Scientist: The site on this DUF222 domain-containing protein is mostly helical, with hydrophobic side chains lying among charged and polar ones. How does a binder cover the greasy parts while satisfying their polar neighbours?

The target is: MNSLATAVARAETELSDAAAAMSIGNMGRARVSARRGVGAFLQTVAAALPTDPGPHAMANLRWVQLHPELPDEIRAAAARLLGGPRNIARGEQASDNPINDARMVIEYFQQTLPDCSTQC

The starting nanobody is: QVQLVESGGGSVQAGGSLRLSCAASGNTFSIGMYGWFRQAPGKEREGVAALITSDGSTYYADSVKGRFTVSLDNAKNTVYLQMNSLKPEDTALYYCAALFLVLKGAALKPDAYKYWGQGTQVTVSA

Modelled complex:
Amino acid sequence: MNSLATAVARAETELSDAAAAMSIGNMGRARVSARRGVGAFLQTVAAALPTDPGPHAMANLRWVQLHPELPDEIRAAAARLLGGPRNIARGEQASDNPINDARMVIEYFQQTLPDCSTQC
Amino acid sequence: QVQLVESGGGSVQAGGSLRLSCAASGNTFSIGMYGWFRQAPGKEREGVAALITSDGSTYYADSVKGRFTVSLDNAKNTVYLQMNSLKPEDTALYYCAALFLVLKGAALKPDAYKYWGQGTQVTVSA
């Protein structure tokens, strides 16, 4: 079975929770669920990544944010999802569209991992 | 929280045209991919057309390529399927589907999609 399809399915489940939180105006919960979406994807594909992204969603996002060979826009999306005083001090606002920020990160890895080459 | 409602189905003679609409509501600005699917009685649900919202890329099943066109009106959050040169074998219940993420290799695979409409019937008579 295609591990990218499994990773996308796991991430989509978390993004559905983010969407539910957004529909009731709970942006804090939406950001938590979106982080979990990126985490579910990266942990599912971890063996294909150049280094270990860590065991939790927050670690996974920090790995993306600080990984120097990733495009600036992808690192910025991870920073917006992380939020908090450190990222605000670096000029990153908390994400207003956490599902879109999660999609940006996930799609980057979909396009760069070997499994995407067959039908992307 | 995405709701999809299809409309525009009906009966038409072979060679005719129909335009299906899929009105999306809820977190529609977060949708990454839309798909149209169909299911004839006794058959498996099959992919017909798909559209990636970020760049407008489209995908079509070989059986409909050149006859069907999928499009999106972002202002109305409505996806269309223009069906021309209809054949009796196009008779089916047509579904709209959506996914927040994009999975291009599975754009026409029903198992990839999270949100589904209830369907609209298309009947093409000889």
């Amino acid at each position: 079975m295609n591990s990218l399809a499994t990773a996308v399915a796991r991430a989509e489940t978390e993004l559905s929770d983010a969407a539910a939180a957004m529909s009731i105006g709970n942006m804090g919960r939406a950001r938590v669920s979106a982080r979990r979406g990126v985490g579910a994807f990266l942990q599912t594909v971890a063996a294909a990544l150049p280094t270990d992204p860590g065991p939790h969603a927050m670690a996974n996002l920090r790995w993306v944010q600080l990984h120097p060979e990733l495009p600036d826009e992808i690192r910025a999306a991870a920073a917006r999802l992380l939020g908090g005083p450190r990222n605000i001090a670096r000029g990153e606002q908390a994400s207003d569209n956490p599902i879109n920020d999660a999609r940006m990160v996930i799609e980057y890895f979909q396009q760069t991992l070997p499994d995407c080459s067959t039908q992307c | 929280q995405v709701q999809l409602v299809e409309s525009g189905g009906g009966s038409v003679q072979a060679g005719g045209s129909l335009r299906l609409s899929c009105a999306a509501s809820g977190n529609t600005f977060s949708i990454g991919m839309y798909g149209w699917f169909r299911q004839a009685p006794g058959k498996e649900r099959e992919g017909v057309a798909a559209l990636i919202t970020s760049d407008g890329s489209t995908y079509y099943a070989d059986s409909v390529k050149g006859r069907f066109t999928v499009s999106l009106d972002n202002a109305k959050n409505t996806v269309y399927l223009q069906m021309n040169s209809l054949k009796p074998e196009d008779t089916a219940l047509y579904y709209c589907a959506a996914l927040f993420l994009v999975l291009k290799g599975a754009a026409l695979k029903p198992d990839a999609y999270k949100y589904w409409g209830q369907g609209t019937q298309v009947t093409v008579s000889a």

Colleague: Initially, its CDR3 loop lies across the target's helices and reaches the C-terminal tail, while CDR1 sits near target Ala19 and Ile99. Numbering is sequential along each chain, not by an antibody scheme. Every structure and outcome here is computed rather than measured.

Scientist: Taking that nanobody as the current lead, how would mutating its asparagine 27 to aspartate and leucine 99 to tyrosine change the interaction?

Colleague: They are predicted to weaken it greatly. Binder Asn27 in CDR1 rests against target Ala19, and binder Leu99 in CDR3 against target Glu12. The variant cannot be placed reliably, and neither mutation can be blamed alone.

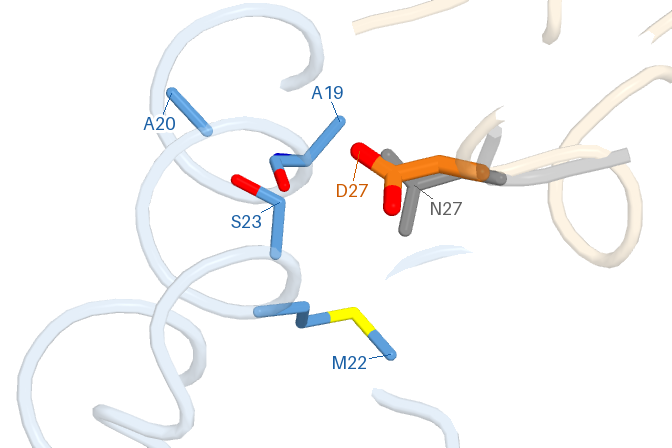
Asparagine 27 to aspartate, overlaid on the earlier pose, with the old side chain gray, the new orange, and target Ala19, Ala20, Met22 and Ser23 blue. Dashes in these pictures mark polar contacts in a single prediction; some don't hold up in repeat predictions, and the text doesn't count them.

Scientist: Characterise the outcome of phenylalanine 29 to tryptophan with glycine 105 to aspartate.

Colleague: Predicted binding is essentially unchanged, so neither is kept. Binder Phe29 only grazes target Asn97 and Arg103, whereas tryptophan meets target Met22 and Asn97 and makes a backbone hydrogen bond to Asn100. Binder positions 104 and 105 release the tail, however.

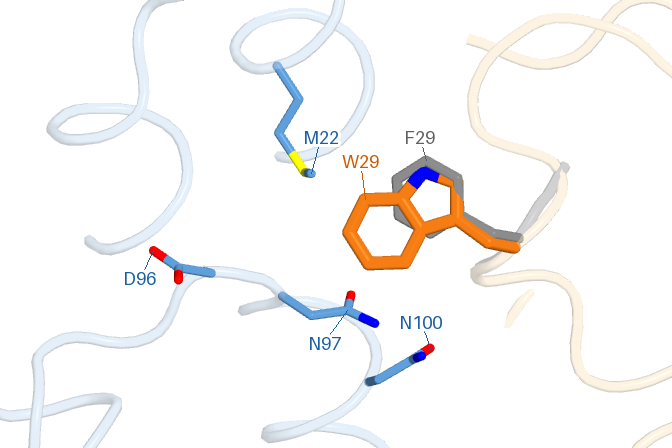
Phenylalanine 29 to tryptophan beside target Met22, Asn97 and Asn100.

Scientist: Does glycine 105 to serine hurt or help?

Colleague: Neither, in the prediction, and glycine stays. Binder Gly105's backbone hydrogen bond with target Gln119 disappears, as does binder Lys104's contact with target Cys120, suggesting that these are dispensable.

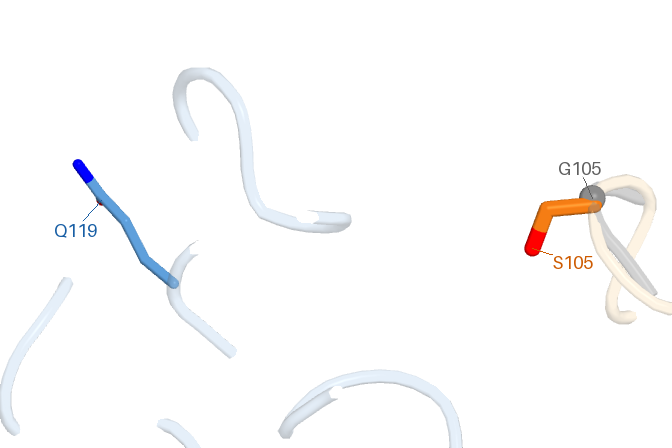
Glycine 105 to serine beside target Gln119.

Scientist: Would serine 30 to isoleucine tighten or loosen the grip?

Colleague: Loosen it sharply, as modelled. Binder Ser30 nestles against target Ile99 and makes a backbone hydrogen bond to target Arg103. No dependable arrangement emerges with isoleucine, perhaps because the spot needs something small or polar.

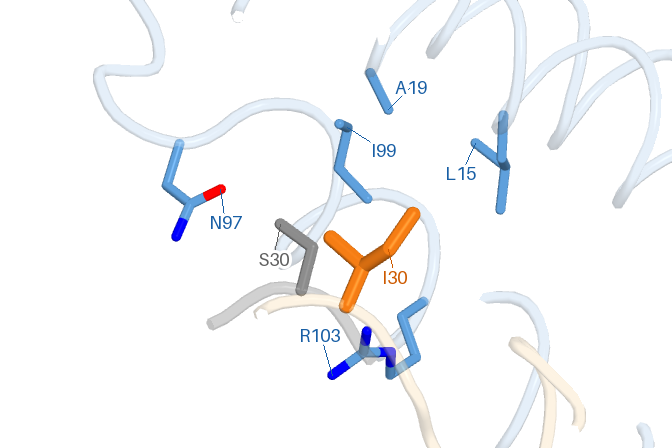
Serine 30 to isoleucine near target Asn97, Ile99 and Arg103.

Scientist: How would leucine 101 to isoleucine change the interaction?

Colleague: It is expected to weaken it. Binder Leu101 sits among target Val8, Ala11, Glu12, Leu15, Arg103 and Ile106, and the variant's placement is uncertain. Isoleucine is similarly greasy but branches nearer the backbone, so shape probably matters.

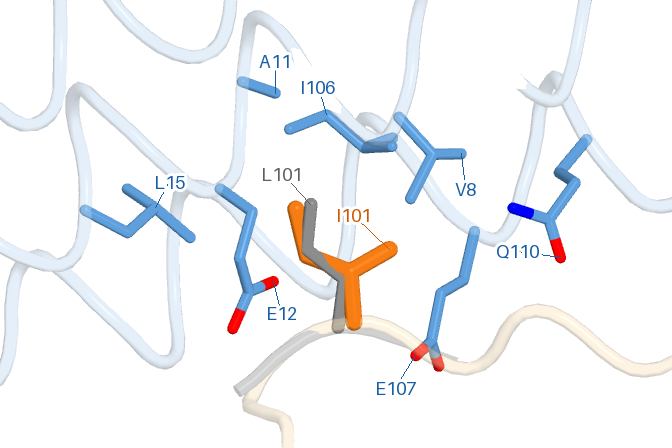
Leucine 101 to isoleucine among target Val8, Ala11, Leu15 and Ile106.

Scientist: What is the outcome of phenylalanine 100 to threonine?

Colleague: Severely impaired predicted binding. Binder Phe100 covers target Glu12, Leu15, Ala19 and Ile99, with backbone hydrogen bonds to Glu12 and Arg103. Threonine yields no convincing complex, plausibly because it cannot replace the ring's broad nonpolar surface.

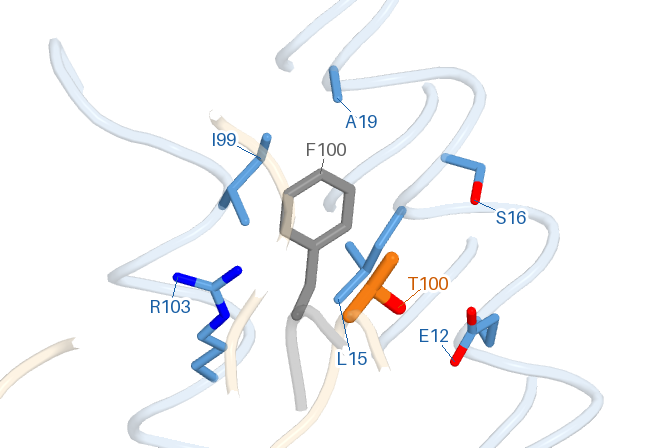
Phenylalanine 100 to threonine near target Glu12, Leu15, Ala19 and Ile99.

Scientist: Say whether asparagine 27 to methionine hurts or helps.

Colleague: It hurts predicted binding. The residue trades target Ala19 for Met22, and binder Lys104 and Gly105 leave the tail. Losing those tail contacts is harmless in other variants, so the contacts don't fully explain this.

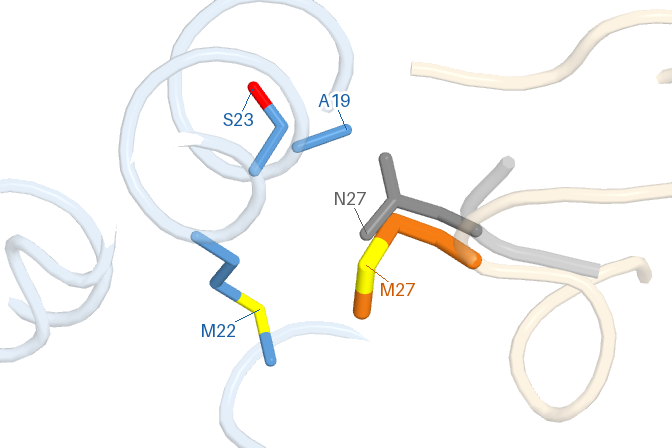
Asparagine 27 to methionine beside target Ala19, Met22 and Ser23.

Scientist: Would glycine 105 to arginine tighten or loosen the hold?

Colleague: Loosen it greatly, by prediction. Glycine bonds to target Gln119's backbone, while the arginine variant has no trustworthy placement. Since serine and aspartate appear tolerated, bulk or positive charge may be responsible.

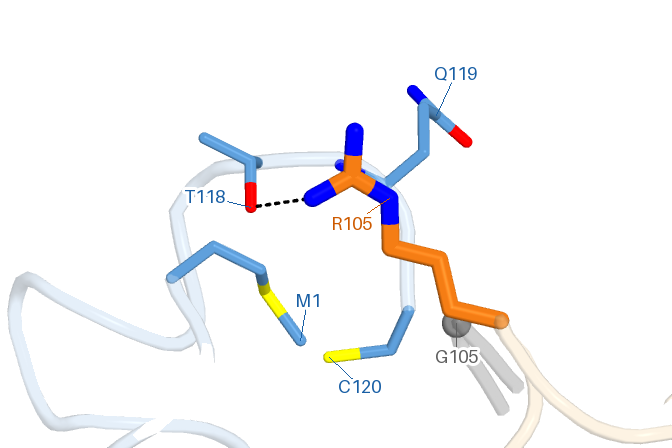
Glycine 105 to arginine near target Met1, Gln119 and Cys120.

Scientist: How would valine 102 to lysine, leucine 103 to threonine and lysine 109 to leucine change the interaction?

Colleague: They are predicted to weaken it severely, leaving the binding geometry unresolved. Binder Val102 touches target Glu107 and makes a backbone hydrogen bond to target Gln110. Binder Leu103 covers target Ala5 and Val8, while binder Lys109 has no lasting contact. Losing hydrophobic cover could matter, but no mutation is isolated.

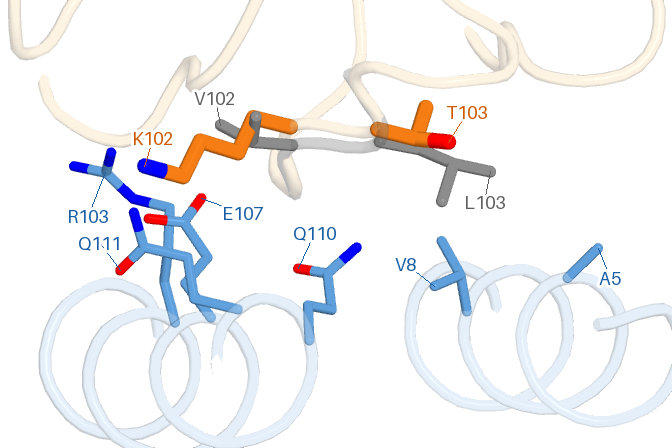
Valine 102 to lysine and leucine 103 to threonine near target Ala5, Val8, Glu107 and Gln110.

Scientist: Characterise leucine 101 to phenylalanine with lysine 109 to arginine.

Colleague: Computed binding is much poorer, with no reliable docking. The ring may overfill leucine's niche between target Val8, Leu15 and Ile106, though the mutation at binder position 109 could contribute.

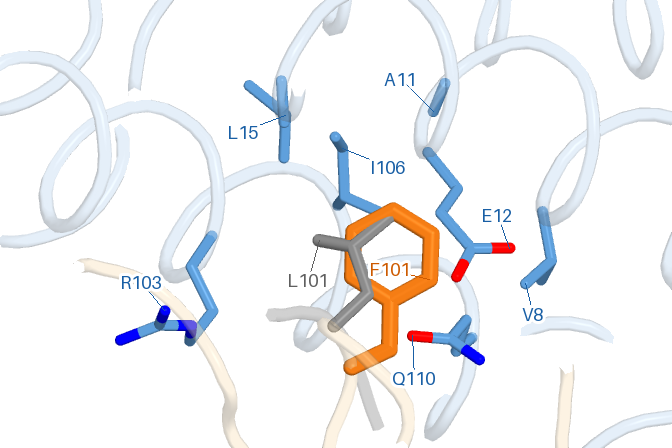
Leucine 101 to phenylalanine among target Val8, Leu15 and Ile106.

Scientist: Does serine 30 to tyrosine hurt or help?

Colleague: It hurts badly in the prediction. Serine's fit against target Ile99 and Arg103 gives way to an uncertain complex. As with isoleucine, crowding is a reasonable inference.

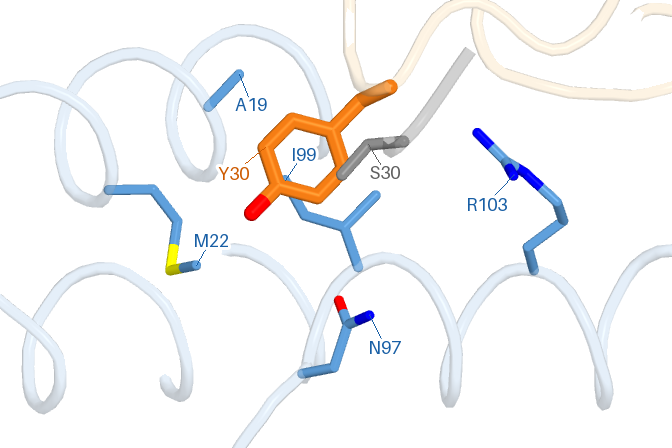
Serine 30 to tyrosine near target Asn97, Ile99 and Arg103.

Scientist: Would phenylalanine 100 to tyrosine with tyrosine 115 to alanine tighten or loosen the grip?

Colleague: The modelled grip loosens greatly, with no settled orientation. One mutation adds a hydroxyl to the ring beside nonpolar target Leu15 and Ile99, and the other removes the side chain that hydrogen-bonds to target Ser16. Either could be costly.

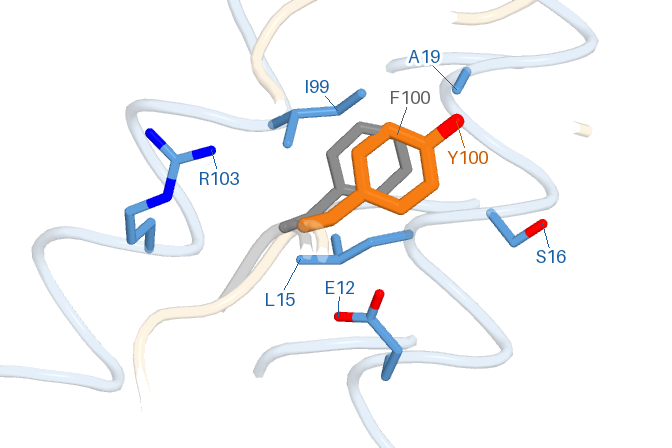
Phenylalanine 100 to tyrosine near target Leu15, Ser16, Ala19 and Ile99.

Scientist: How would asparagine 27 to serine with leucine 99 to tryptophan change things?

Colleague: They are expected to weaken binding greatly. The original residues touch target Ala19 and Glu12 respectively, and the new contacts cannot be read reliably. This again puts an aromatic at binder position 99, but the accompanying mutation clouds its role.

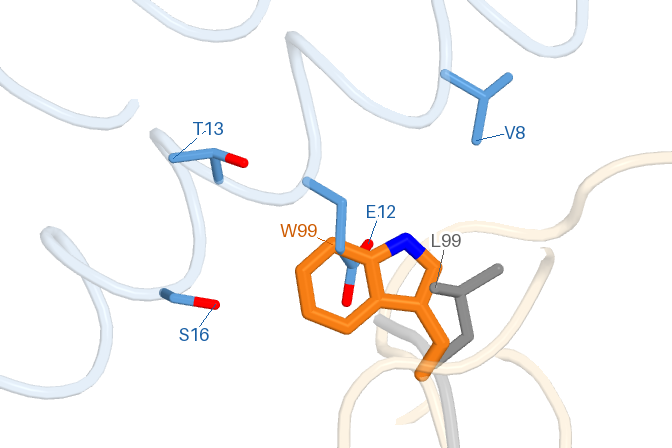
Leucine 99 to tryptophan, overlaid on the earlier pose, near target Glu12, Thr13 and Ser16.

Scientist: What is the outcome of phenylalanine 29 to aspartate?

Colleague: Greatly improved predicted binding, making this variant the current lead. Like phenylalanine, aspartate only brushes target Asn97 and Arg103, now also Asn100. But binder Ser30 gains a hydrogen bond to target Asn100, binder Asn27 reaches target Ile99, and binder Gln1 pairs its backbone with target Ala19's. The tail contacts go, as does binder Lys114's with target Glu12. A small acidic residue near the target's arginine may let CDR1 settle better.

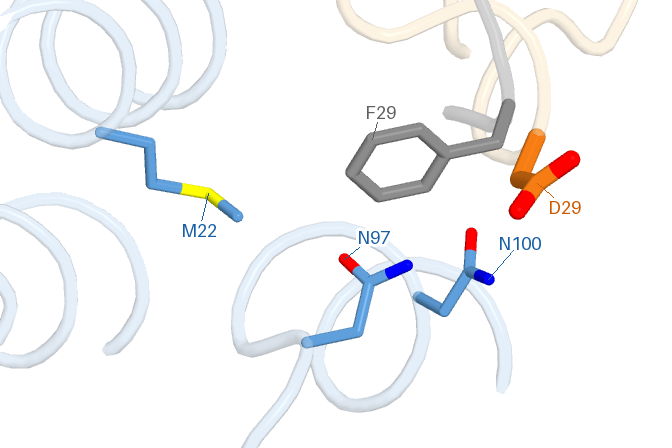
Phenylalanine 29 to aspartate beside target Met22, Asn97 and Asn100.

Scientist: On that background, do serine 30 to asparagine and leucine 99 to tyrosine hurt or help?

Colleague: They hurt predicted binding severely, and no credible complex emerges. In the current lead, binder Ser30 hydrogen-bonds to target Asn97 and Asn100, and binder Leu99 touches target Glu12. Extra bulk at either position could be disruptive.

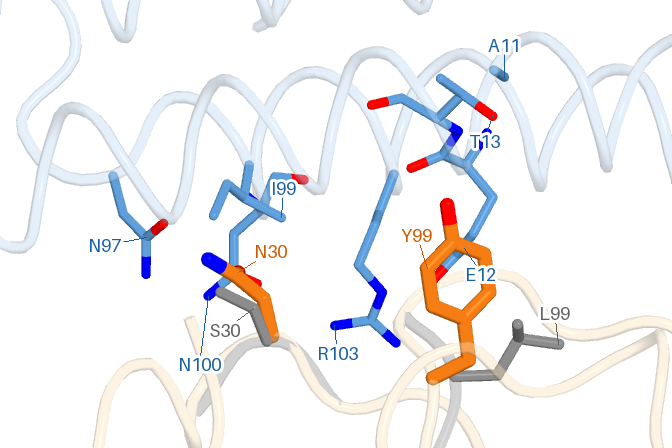
Leucine 99 to tyrosine and serine 30 to asparagine, overlaid on the earlier pose, near target Glu12, Asn97 and Asn100.

Scientist: Would valine 102 to glutamine tighten or loosen the hold?

Colleague: Loosen it sharply, as computed, leaving the placement doubtful. Binder Val102 holds target Gln110 through a backbone hydrogen bond, which glutamine could also make, so contacts don't explain this. Valine's branching may support the loop's shape.

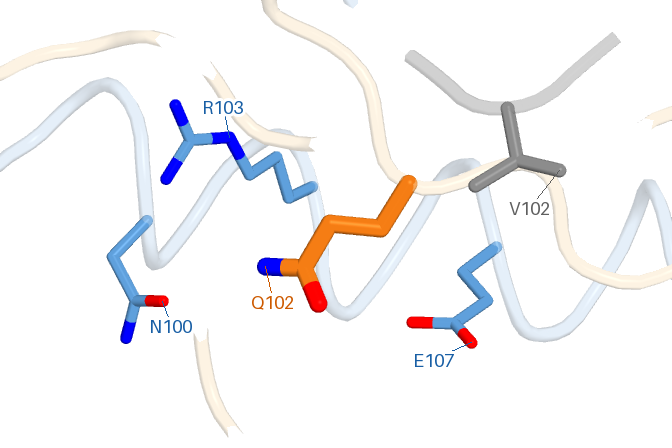
Valine 102 to glutamine near target Asn100, Arg103 and Glu107.

Scientist: How would leucine 99 to alanine with glycine 105 to serine change the interaction?

Colleague: They are predicted to strengthen it, and both join the current lead. Alanine only skims target Glu12, where leucine rests against it, and binder position 105 has no stable contact before or after. Binder Lys104 regains target Cys120, while binder Tyr115 swaps its hydrogen bond to target Ser16 for packing. Serine alone is neutral in the starting nanobody, which hints at alanine, but the background differs.

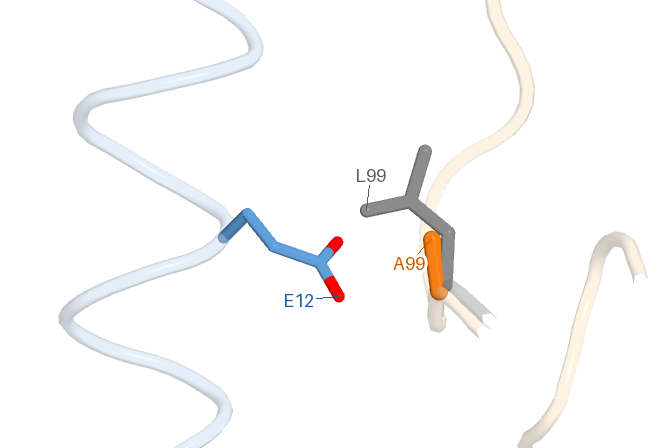
Leucine 99 to alanine beside target Glu12.

Scientist: Characterise asparagine 27 to glutamine, alanine 99 to lysine and alanine 106 to glutamine together.

Colleague: Predicted binding improves, and all are kept. Binder Gln27 retains target Ala19 and Ile99 and adds Met22. Binder Lys99 lies along target Glu12 and forms a salt bridge with it. Binder position 106, previously free, grazes target Ala5. Binder Gln1 and Leu103 also gain target Ser23 and Cys120 respectively. Charge pairing and longer reach are plausible causes, though their effects cannot be separated.

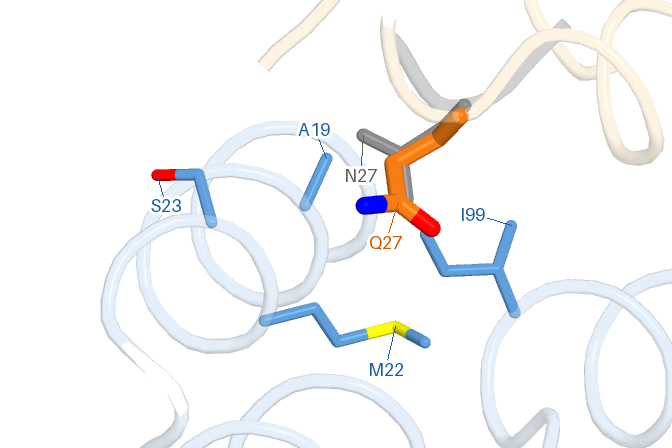
Asparagine 27 to glutamine near target Ala19, Met22 and Ile99.

Scientist: Which design is best overall?

Colleague: That last variant, predicted to bind far better than the start. It carries Gln27, Asp29, Lys99, Ser105 and Gln106: QVQLVESGGGSVQAGGSLRLSCAASGQTDSIGMYGWFRQAPGKEREGVAALITSDGSTYYADSVKGRFTVSLDNAKNTVYLQMNSLKPEDTALYYCAAKFLVLKSQALKPDAYKYWGQGTQVTVSA

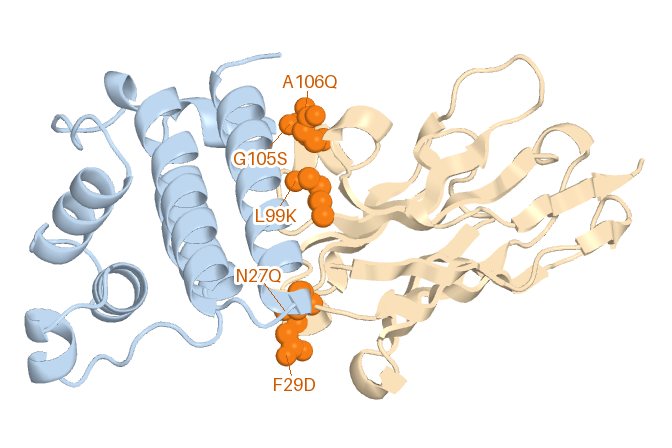
The whole final complex, with the target pale blue, the binder pale orange and side chains that differ from the start as orange spheres.

Scientist: So what does this target want from a binder?

Colleague: The predictions favor a precisely shaped hydrophobic CDR3. Binder Phe100 covers target Leu15, Ala19 and Ile99, binder Leu101 fits among target Val8, Leu15 and Ile106, and binder Leu103 lies over target Leu4, Ala5 and Val8. Backbone hydrogen bonds from this stretch satisfy target Glu12, Arg103 and Gln110, and valine is preferred to glutamine at binder position 102.

In CDR1, they favor a small Ser30 bonding to target Asn100, with Asp29 beside it, the clearest single gain. Binder Gln27 reaching target Met22 and binder Lys99 pairing with target Glu12 also look suitable, though only as part of a combination.

They disfavor larger residues at binder position 30, methionine at 27, arginine at 105, reshaping Phe100 or Leu101 and, less certainly, aromatics at 99. Contacts with the target's tail appear optional.